Designing a minibinder against a PPOX class F420-dependent oxidoreductase

A phenylalanine, sitting on a helix with arginines close by, is our landmark on this target, a TIGR03668 family PPOX class F420-dependent oxidoreductase from a Dehalococcoidia bacterium.

Here is the target: MPRDTLTDEETRFVRRARVARLGTASAGGQPNVVPVCFELLDGRIYIGLDSKPKSVAHLRLRRVRNILENPRVSFLVDWYDDDWSRLGYVMITASATLDLQESERGRAIFALRSKYPQYLRLLPDDAPVIRVTPIRVSSWGNTDDDD

And here is the 94-residue starting binder: MKKFEINEEDVRHHLENVEGNKKIPVKRLFIYILYMGMREGTEEEAIEKGKEVIEEFADVFEELGLSKEEVLELLEEALPEARELLEEYLARNQ

The two are predicted to dock like this:
Amino acid sequence: MPRDTLTDEETRFVRRARVARLGTASAGGQPNVVPVCFELLDGRIYIGLDSKPKSVAHLRLRRVRNILENPRVSFLVDWYDDDWSRLGYVMITASATLDLQESERGRAIFALRSKYPQYLRLLPDDAPVIRVTPIRVSSWGNTDDDD
Amino acid sequence: MKKFEINEEDVRHHLENVEGNKKIPVKRLFIYILYMGMREGTEEEAIEKGKEVIEEFADVFEELGLSKEEVLELLEEALPEARELLEEYLARNQ
């Protein structure tokens, strides 16, 4: 049966990752995949846009235009190692929005700045944030957090 | 612009999934707290806010195996980097 929540193991796998892949598509179905910095908070994924605040520059990003036309997205975290017994991934079919309550956006900015020190410089206080809400979660391989 | 706020749930959530050296993410948290505090007030006020966070969330840090003394040391170690961030911020927003 499909599930819309991450297991504890999957949560740890996703949260320790520094980069994920965000898949979006236009209304006509043209896919786009980009690397993203992100944080998982309360079962949802938050992606900050480091464009100028109050600017419409973020609307020039293909991923933003795609989400506005088509909220269906895919989110992938994976781990590669030459020891293939360590390969694993978590794949999330999801919906996405930029329409967040201000308090939720603020918590996301805090979370992103805590995870990525570079965002203290690069992520404005009023940056737009994409929220990704899981619909279907699956994983494969080694998602264990053993070091 | 809304004032910078921190709650226990946010602190716990970001610190619970830390692998390896637990001091690194705690120090990063205090770099952020100090930097934001110095943007909003004096350095002395930012340090006091950091100390208040240490007291308020002592049980969270203790669960990570960090005493209040160790966390206070991390706050002190965070200060030079927070100052550097503030200098850069002020240069950008002159």

Every structure and binding effect here came from a model, so please don't take any of them as experimental findings. The starting binder could not be placed on the target with confidence. Each mutant was made from the best design so far, which I'll call the template, and compared with it.

1. Changing Arg28 to Trp and Tyr32 to Asn, both in helix 2, made the binder a better predicted partner, and this became the template. A defined pose emerged. Trp28 lay against the target's Arg18 and Pro117, while Asn32 hydrogen-bonded to the target's Ser114 and Phe110 backbone. A compact amide plausibly suited that spot, though the two mutations share the credit.

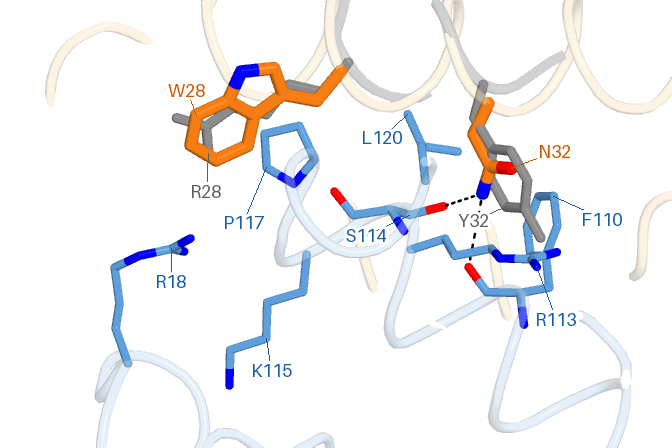
Tyr32 to Asn and Arg28 to Trp near target Arg18, Phe110, Ser114 and Pro117, with old side chains gray, new ones orange and target residues blue. These views use one predicted model apiece and draw its polar contacts as dashes; the description keeps to bonds found in a majority of the models.

2. Tyr35 to Val with Glu88 to Ser seemed very unfavorable to modelled binding, so the template stayed. Tyr35 had rested on the target's Leu120, and Glu88 had formed a salt bridge with its Arg121. The shorter side chains perhaps could not reach, and no reliable pose remained.

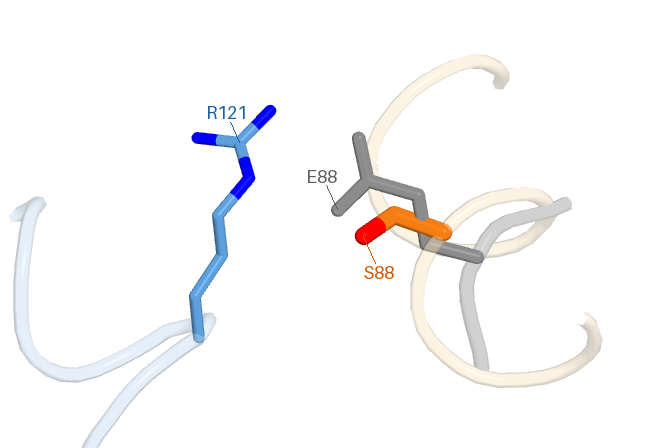
Glu88 to Ser beside target Arg121, with the mutant laid onto the earlier pose.

3. Introducing Glu9 to Asp, Ile24 to Glu and Phe57 to Met gave an improvement in predicted binding, and all three were kept. None touched the target steadily before or after. The binder's Asp10 newly met the target's Leu41, but the contacts don't really explain the gain.

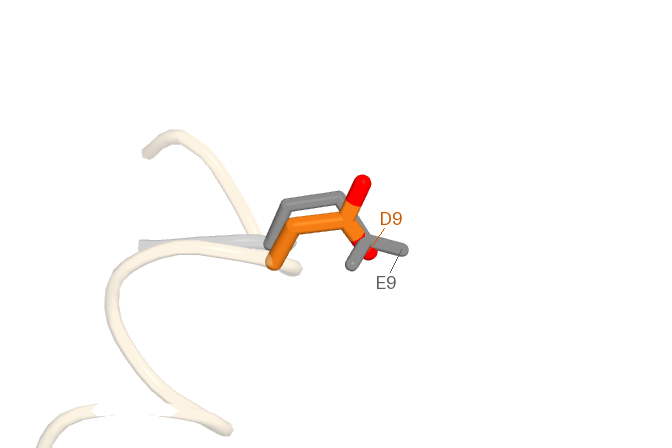
Glu9 to Asp, with no target residue near enough to draw.

4. Taken together, Ile31 to Met and Leu85 to Ile appeared to favor binding in the model, and were carried forward. As before, position 31 touched the target's Leu120, and position 85 its Leu120 and Arg121. The binder's Ile6 also reached the target's Phe110, so the reshaped hydrophobic side chains may have adjusted the fit.

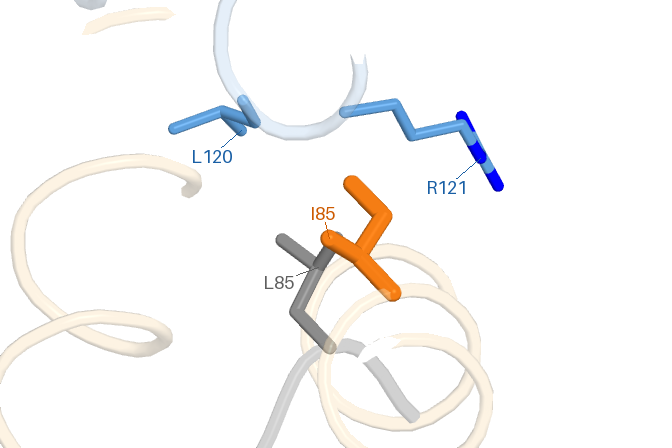
Leu85 to Ile beside target Leu120 and Arg121.

5. What Glu19 to Asp and Glu88 to Tyr produced was weaker predicted binding, and we kept the template. Asp19 escaped the like charges of the target's Asp145 and Asp146, but found no steady partner. Tyr88 leaned on the target's Arg121 without the salt bridge, and the binder's Val11 replaced Ile6 against the target's Phe110. I can't single out the cause.

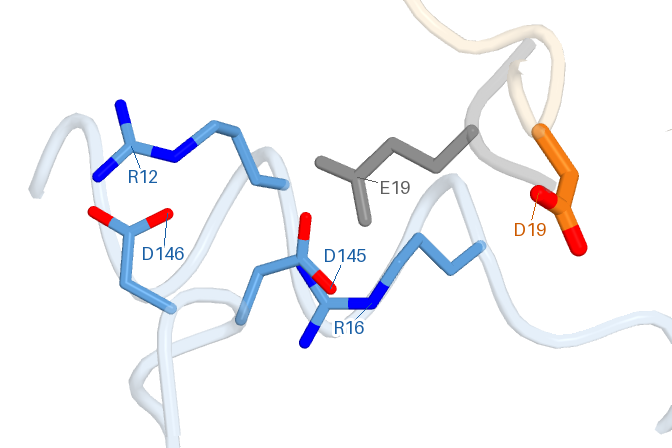
Glu19 to Asp among target Arg12, Arg16, Asp145 and Asp146.

6. Changing His14 to Tyr and Asn32 to Phe made the binder far worse in the prediction, and both were dropped. His14 had sat against the target's Ser114, to which Asn32 had hydrogen-bonded. Phenylalanine cannot make that bond, and the larger rings may have crowded the site. The model no longer settled on a pose.

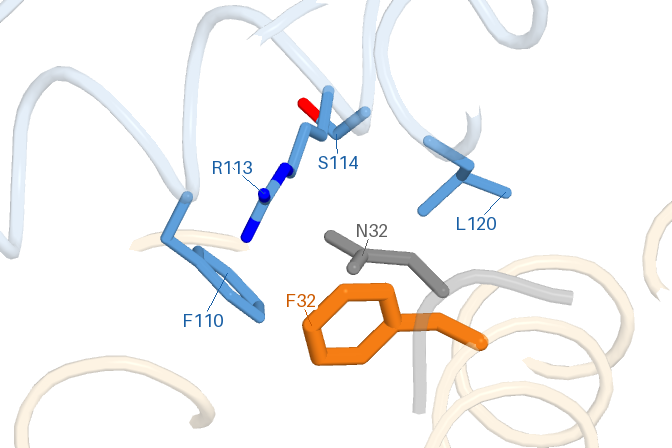
Asn32 to Phe near target Phe110, Arg113, Ser114 and Leu120.

7. Asp10 to Ile with His14 to Val, in helix 1, seemed favorable to computed binding and gave a new template. Ile10 gave up a salt bridge to the target's Arg107 but added packing on its Phe110, while Val14 extended from the target's Ser114 to Phe110 and Ala111. The binder's Asp9 took over the bridge, and its His13 and Asn17 hydrogen-bonded to the target's Asp42 and Arg15, respectively. My reading is that branched hydrocarbon suited the aromatic ring, leaving the polar work to neighbors.

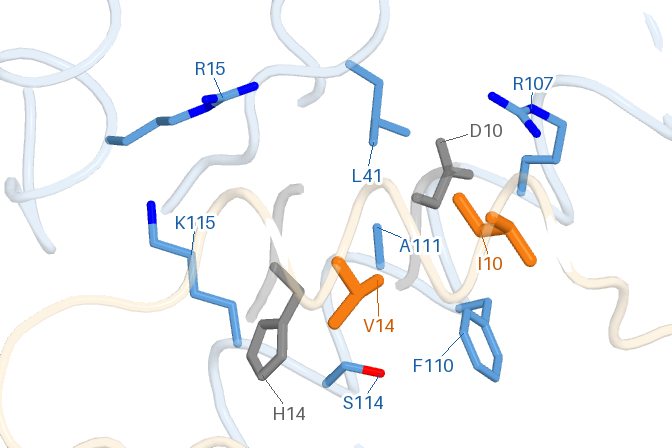
Asp10 to Ile and His14 to Val near target Leu41, Arg107, Phe110, Ala111 and Ser114.

8. Introducing Ile85 to Ala and Glu88 to Lys, in helix 4, brought a decline in predicted binding, so neither was kept. Ala85 still touched the target's Leu120 but lost its Arg121, and Lys88 put a positive charge against that arginine in place of a salt bridge. Either could have outweighed a new hydrogen bond from the binder's Arg92 to that arginine's backbone.

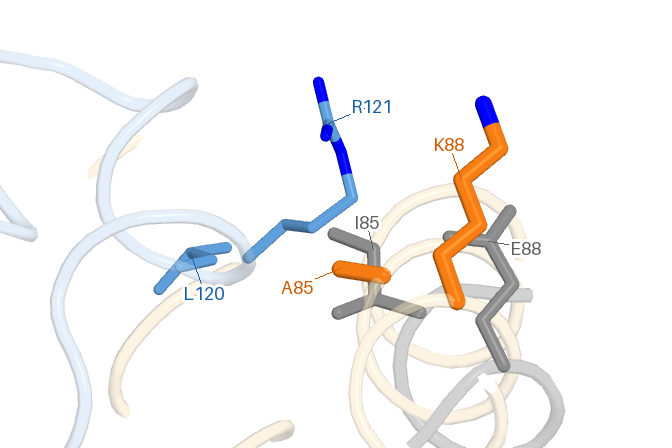
Ile85 to Ala and Glu88 to Lys beside target Leu120 and Arg121.

9. As a pair, Asp9 to Gly and Val14 to Lys appeared to disfavor modelled binding strongly, and the template stood. Gly9 lost the salt bridge to the target's Arg107. Lys14 gained one with the target's Glu39 but left Phe110 and Ala111, and the binder's His13 and Asn17 lost hydrogen bonds. The new charge pair was apparently poor compensation.

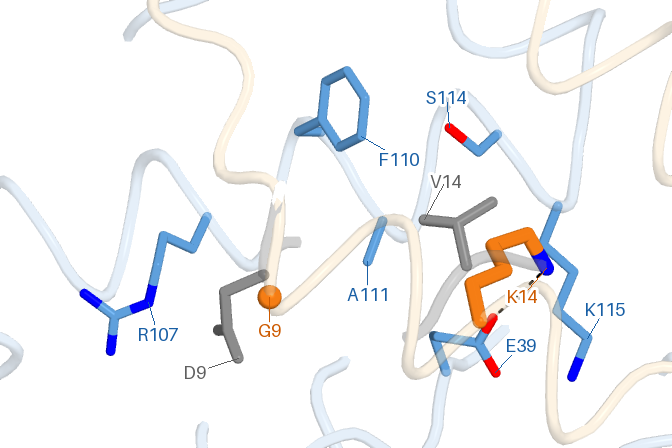
Val14 to Lys and Asp9 to Gly near target Glu39, Arg107, Phe110 and Ala111.

10. Ile6 to Leu with Glu88 to Leu produced essentially unaltered predicted binding, and the template stayed. Leu6 still met the target's Phe110, and Leu88 lay along its Arg121 with no salt bridge. That suggested the bridge was dispensable, at least with leucine there.

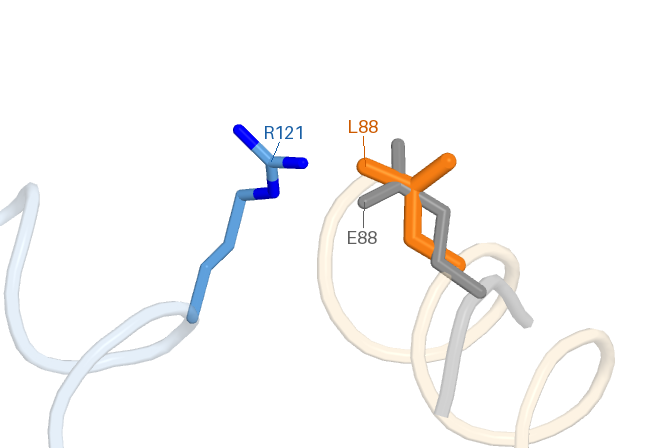
Glu88 to Leu beside target Arg121.

11. Changing His13 to Phe and Tyr35 to Lys made the binder much worse by prediction, and both were discarded. His13 had hydrogen-bonded to the target's Asp42, which phenylalanine cannot do, while Tyr35 had only grazed its Leu120. No trustworthy pose survived, so the blame remained unassigned.

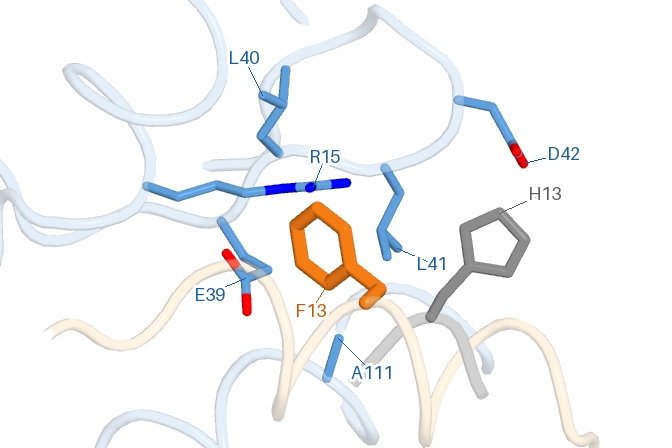
His13 to Phe near target Leu41 and Asp42, with the mutant laid onto the earlier pose.

12. Val14 to Tyr, Trp28 to Ser and Asn32 to Phe seemed highly unfavorable to computed binding, and were left behind. The pose shifted. Tyr14 lost the target's Phe110 and Ala111, and Ser28 kept only its Pro117. Phe32 retained packing without the hydrogen bonds, which fitted the idea that this position needed a small polar group.

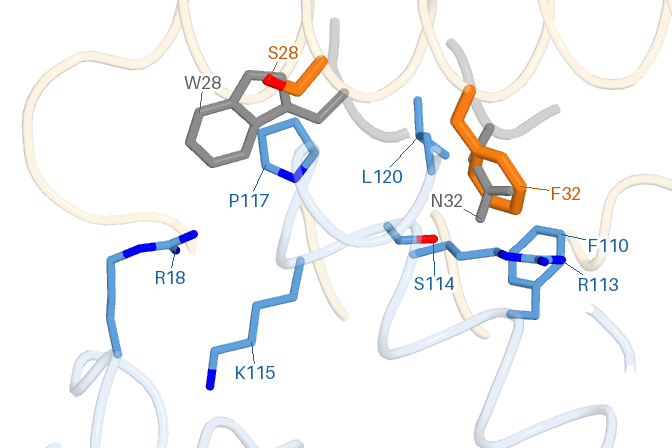
Asn32 to Phe and Trp28 to Ser near target Arg18, Phe110, Ser114 and Pro117.

13. Introducing Ile6 to Val, Ile10 to Tyr and Glu84 to Tyr gave a steep decline in predicted binding, so the template held. Contacts at positions 6 and 84 hardly changed, but Tyr10 left the target's Leu41 and Arg107 and hydrogen-bonded to its Ser114. The binder's Asp9 and His13 lost their polar links, perhaps because the ring displaced helix 1.

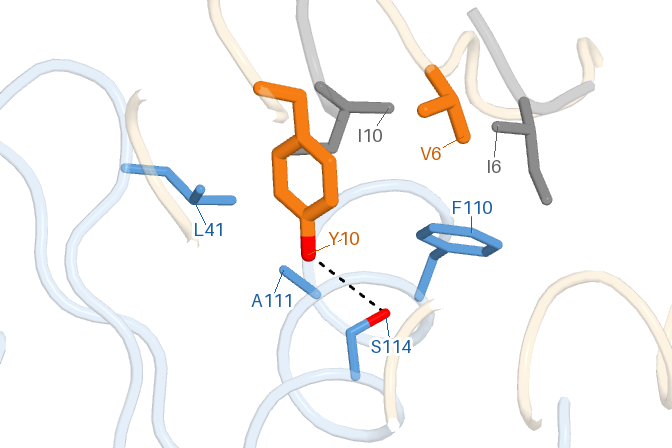
Ile10 to Tyr and Ile6 to Val near target Leu41, Phe110 and Ser114, with the old binder laid onto the new pose.

14. Together, the loop mutations Val18 to Ile and Glu19 to Val appeared to favor predicted binding, and both joined the template. Position 18 made no lasting contact either way. Glu19 had touched the target's Arg16, whereas Val19 covered Arg15 too, possibly exploiting the hydrocarbon stems of those arginines.

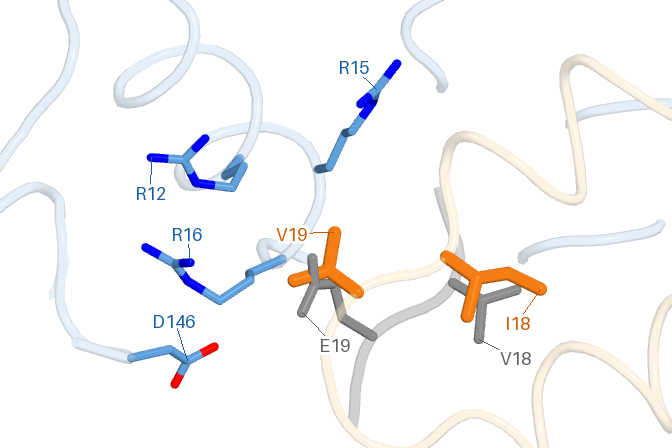
Glu19 to Val and Val18 to Ile near target Arg15 and Arg16.

15. What Ile10 to Met, Glu16 to Arg and Asn17 to Ser produced was far weaker modelled binding, and none was kept. Asn17 had hydrogen-bonded to the target's Arg15, Glu39 and Leu40 backbone; serine, probably too short, lost those bonds. Met10 lost the target's Leu41, and the binder's Asp9 lost its salt bridge. Position 16 remained peripheral.

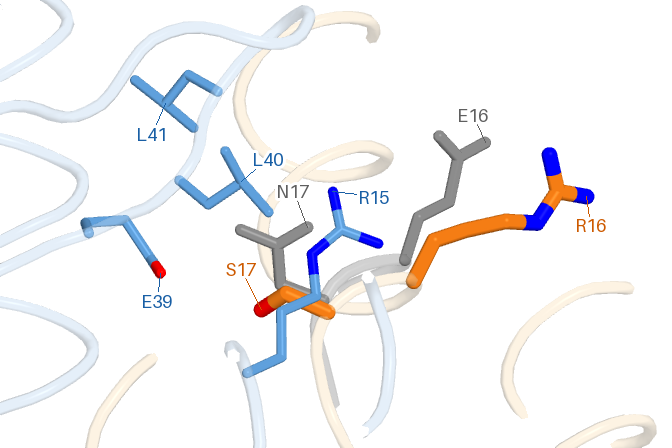
Asn17 to Ser and Glu16 to Arg near target Arg15, Glu39 and Leu40.

16. Changing Arg39 to Lys and Glu84 to Lys made little difference to predicted binding, and the template remained. Like the arginine before it, Lys39 paired with the target's Asp125 while lying near its Arg113, so either positive side chain seemed to serve. Position 84 still only brushed the target's Arg121.

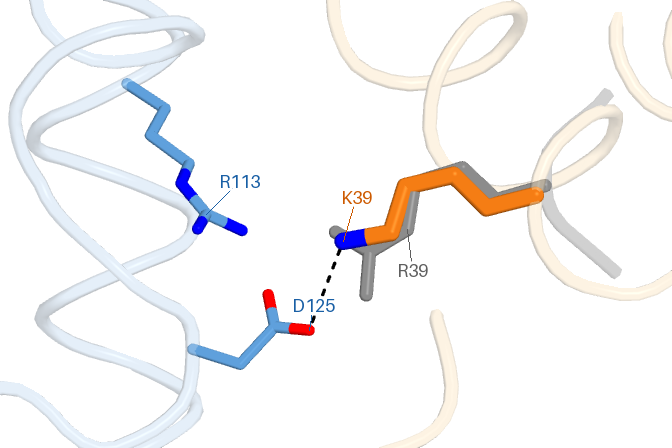
Arg39 to Lys near target Arg113 and Asp125.

17. Leu29 to Tyr with Met36 to Asn seemed very unfavorable to computed binding, and both were rejected. The original helix 2 side chains had both pressed on the target's Phe110. Added bulk or polarity may have spoiled that hydrophobic cover, and the pose became uncertain.

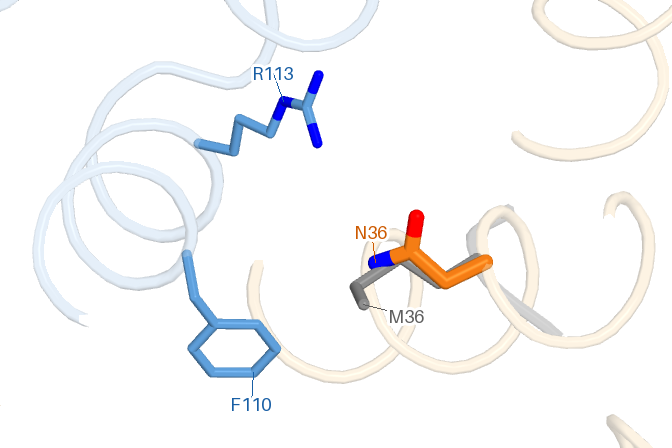
Met36 to Asn near target Phe110 and Arg113, with the mutant laid onto the earlier pose.

The best design was therefore mutant 14, with a confidently modelled interface and far better predicted binding than the start.

Here is its sequence: MKKFEINEDIVRHVLENIVGNKKEPVKWLFMNILYMGMREGTEEEAIEKGKEVIEEMADVFEELGLSKEEVLELLEEALPEAREILEEYLARNQ

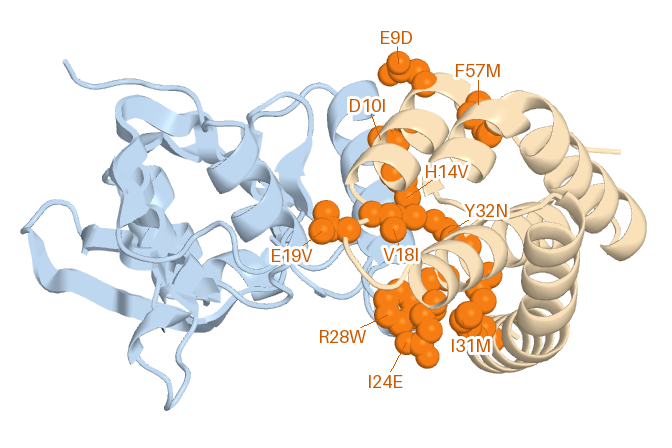
The final complex, with the target pale blue, the binder pale orange and side chains that differ from the start as orange spheres.

So what did this target want? Mutations came in groups, so these preferences are inferences. The predictions favored surrounding the target's Phe110 with aliphatic side chains, from binder Ile6, Ile10, Val11, Val14, Leu29, Ile33 and Met36. They also favored covering the target's Leu120 with Met31, Tyr35 and Ile85, its Arg18 and Pro117 with Trp28, and its Arg15 and Arg16 with Val19.

For polar contacts, they favored binder Asn32 against the target's Ser114 and Phe110 backbone, Asn17 against its Arg15, Glu39 and Leu40 backbone, His13 against its Asp42, and Asp9 against its Arg107. Binder position 39 accepted arginine or lysine, and position 88 glutamate or leucine.

The predictions argued against aromatic rings at binder positions 10, 13, 29 and 32, tyrosine or lysine at 14, and trimming the side chains at 17, 28, 35 and 85. Above all, they favored close hydrophobic packing around the target's Phe110, with the neighboring hydrogen bonds intact.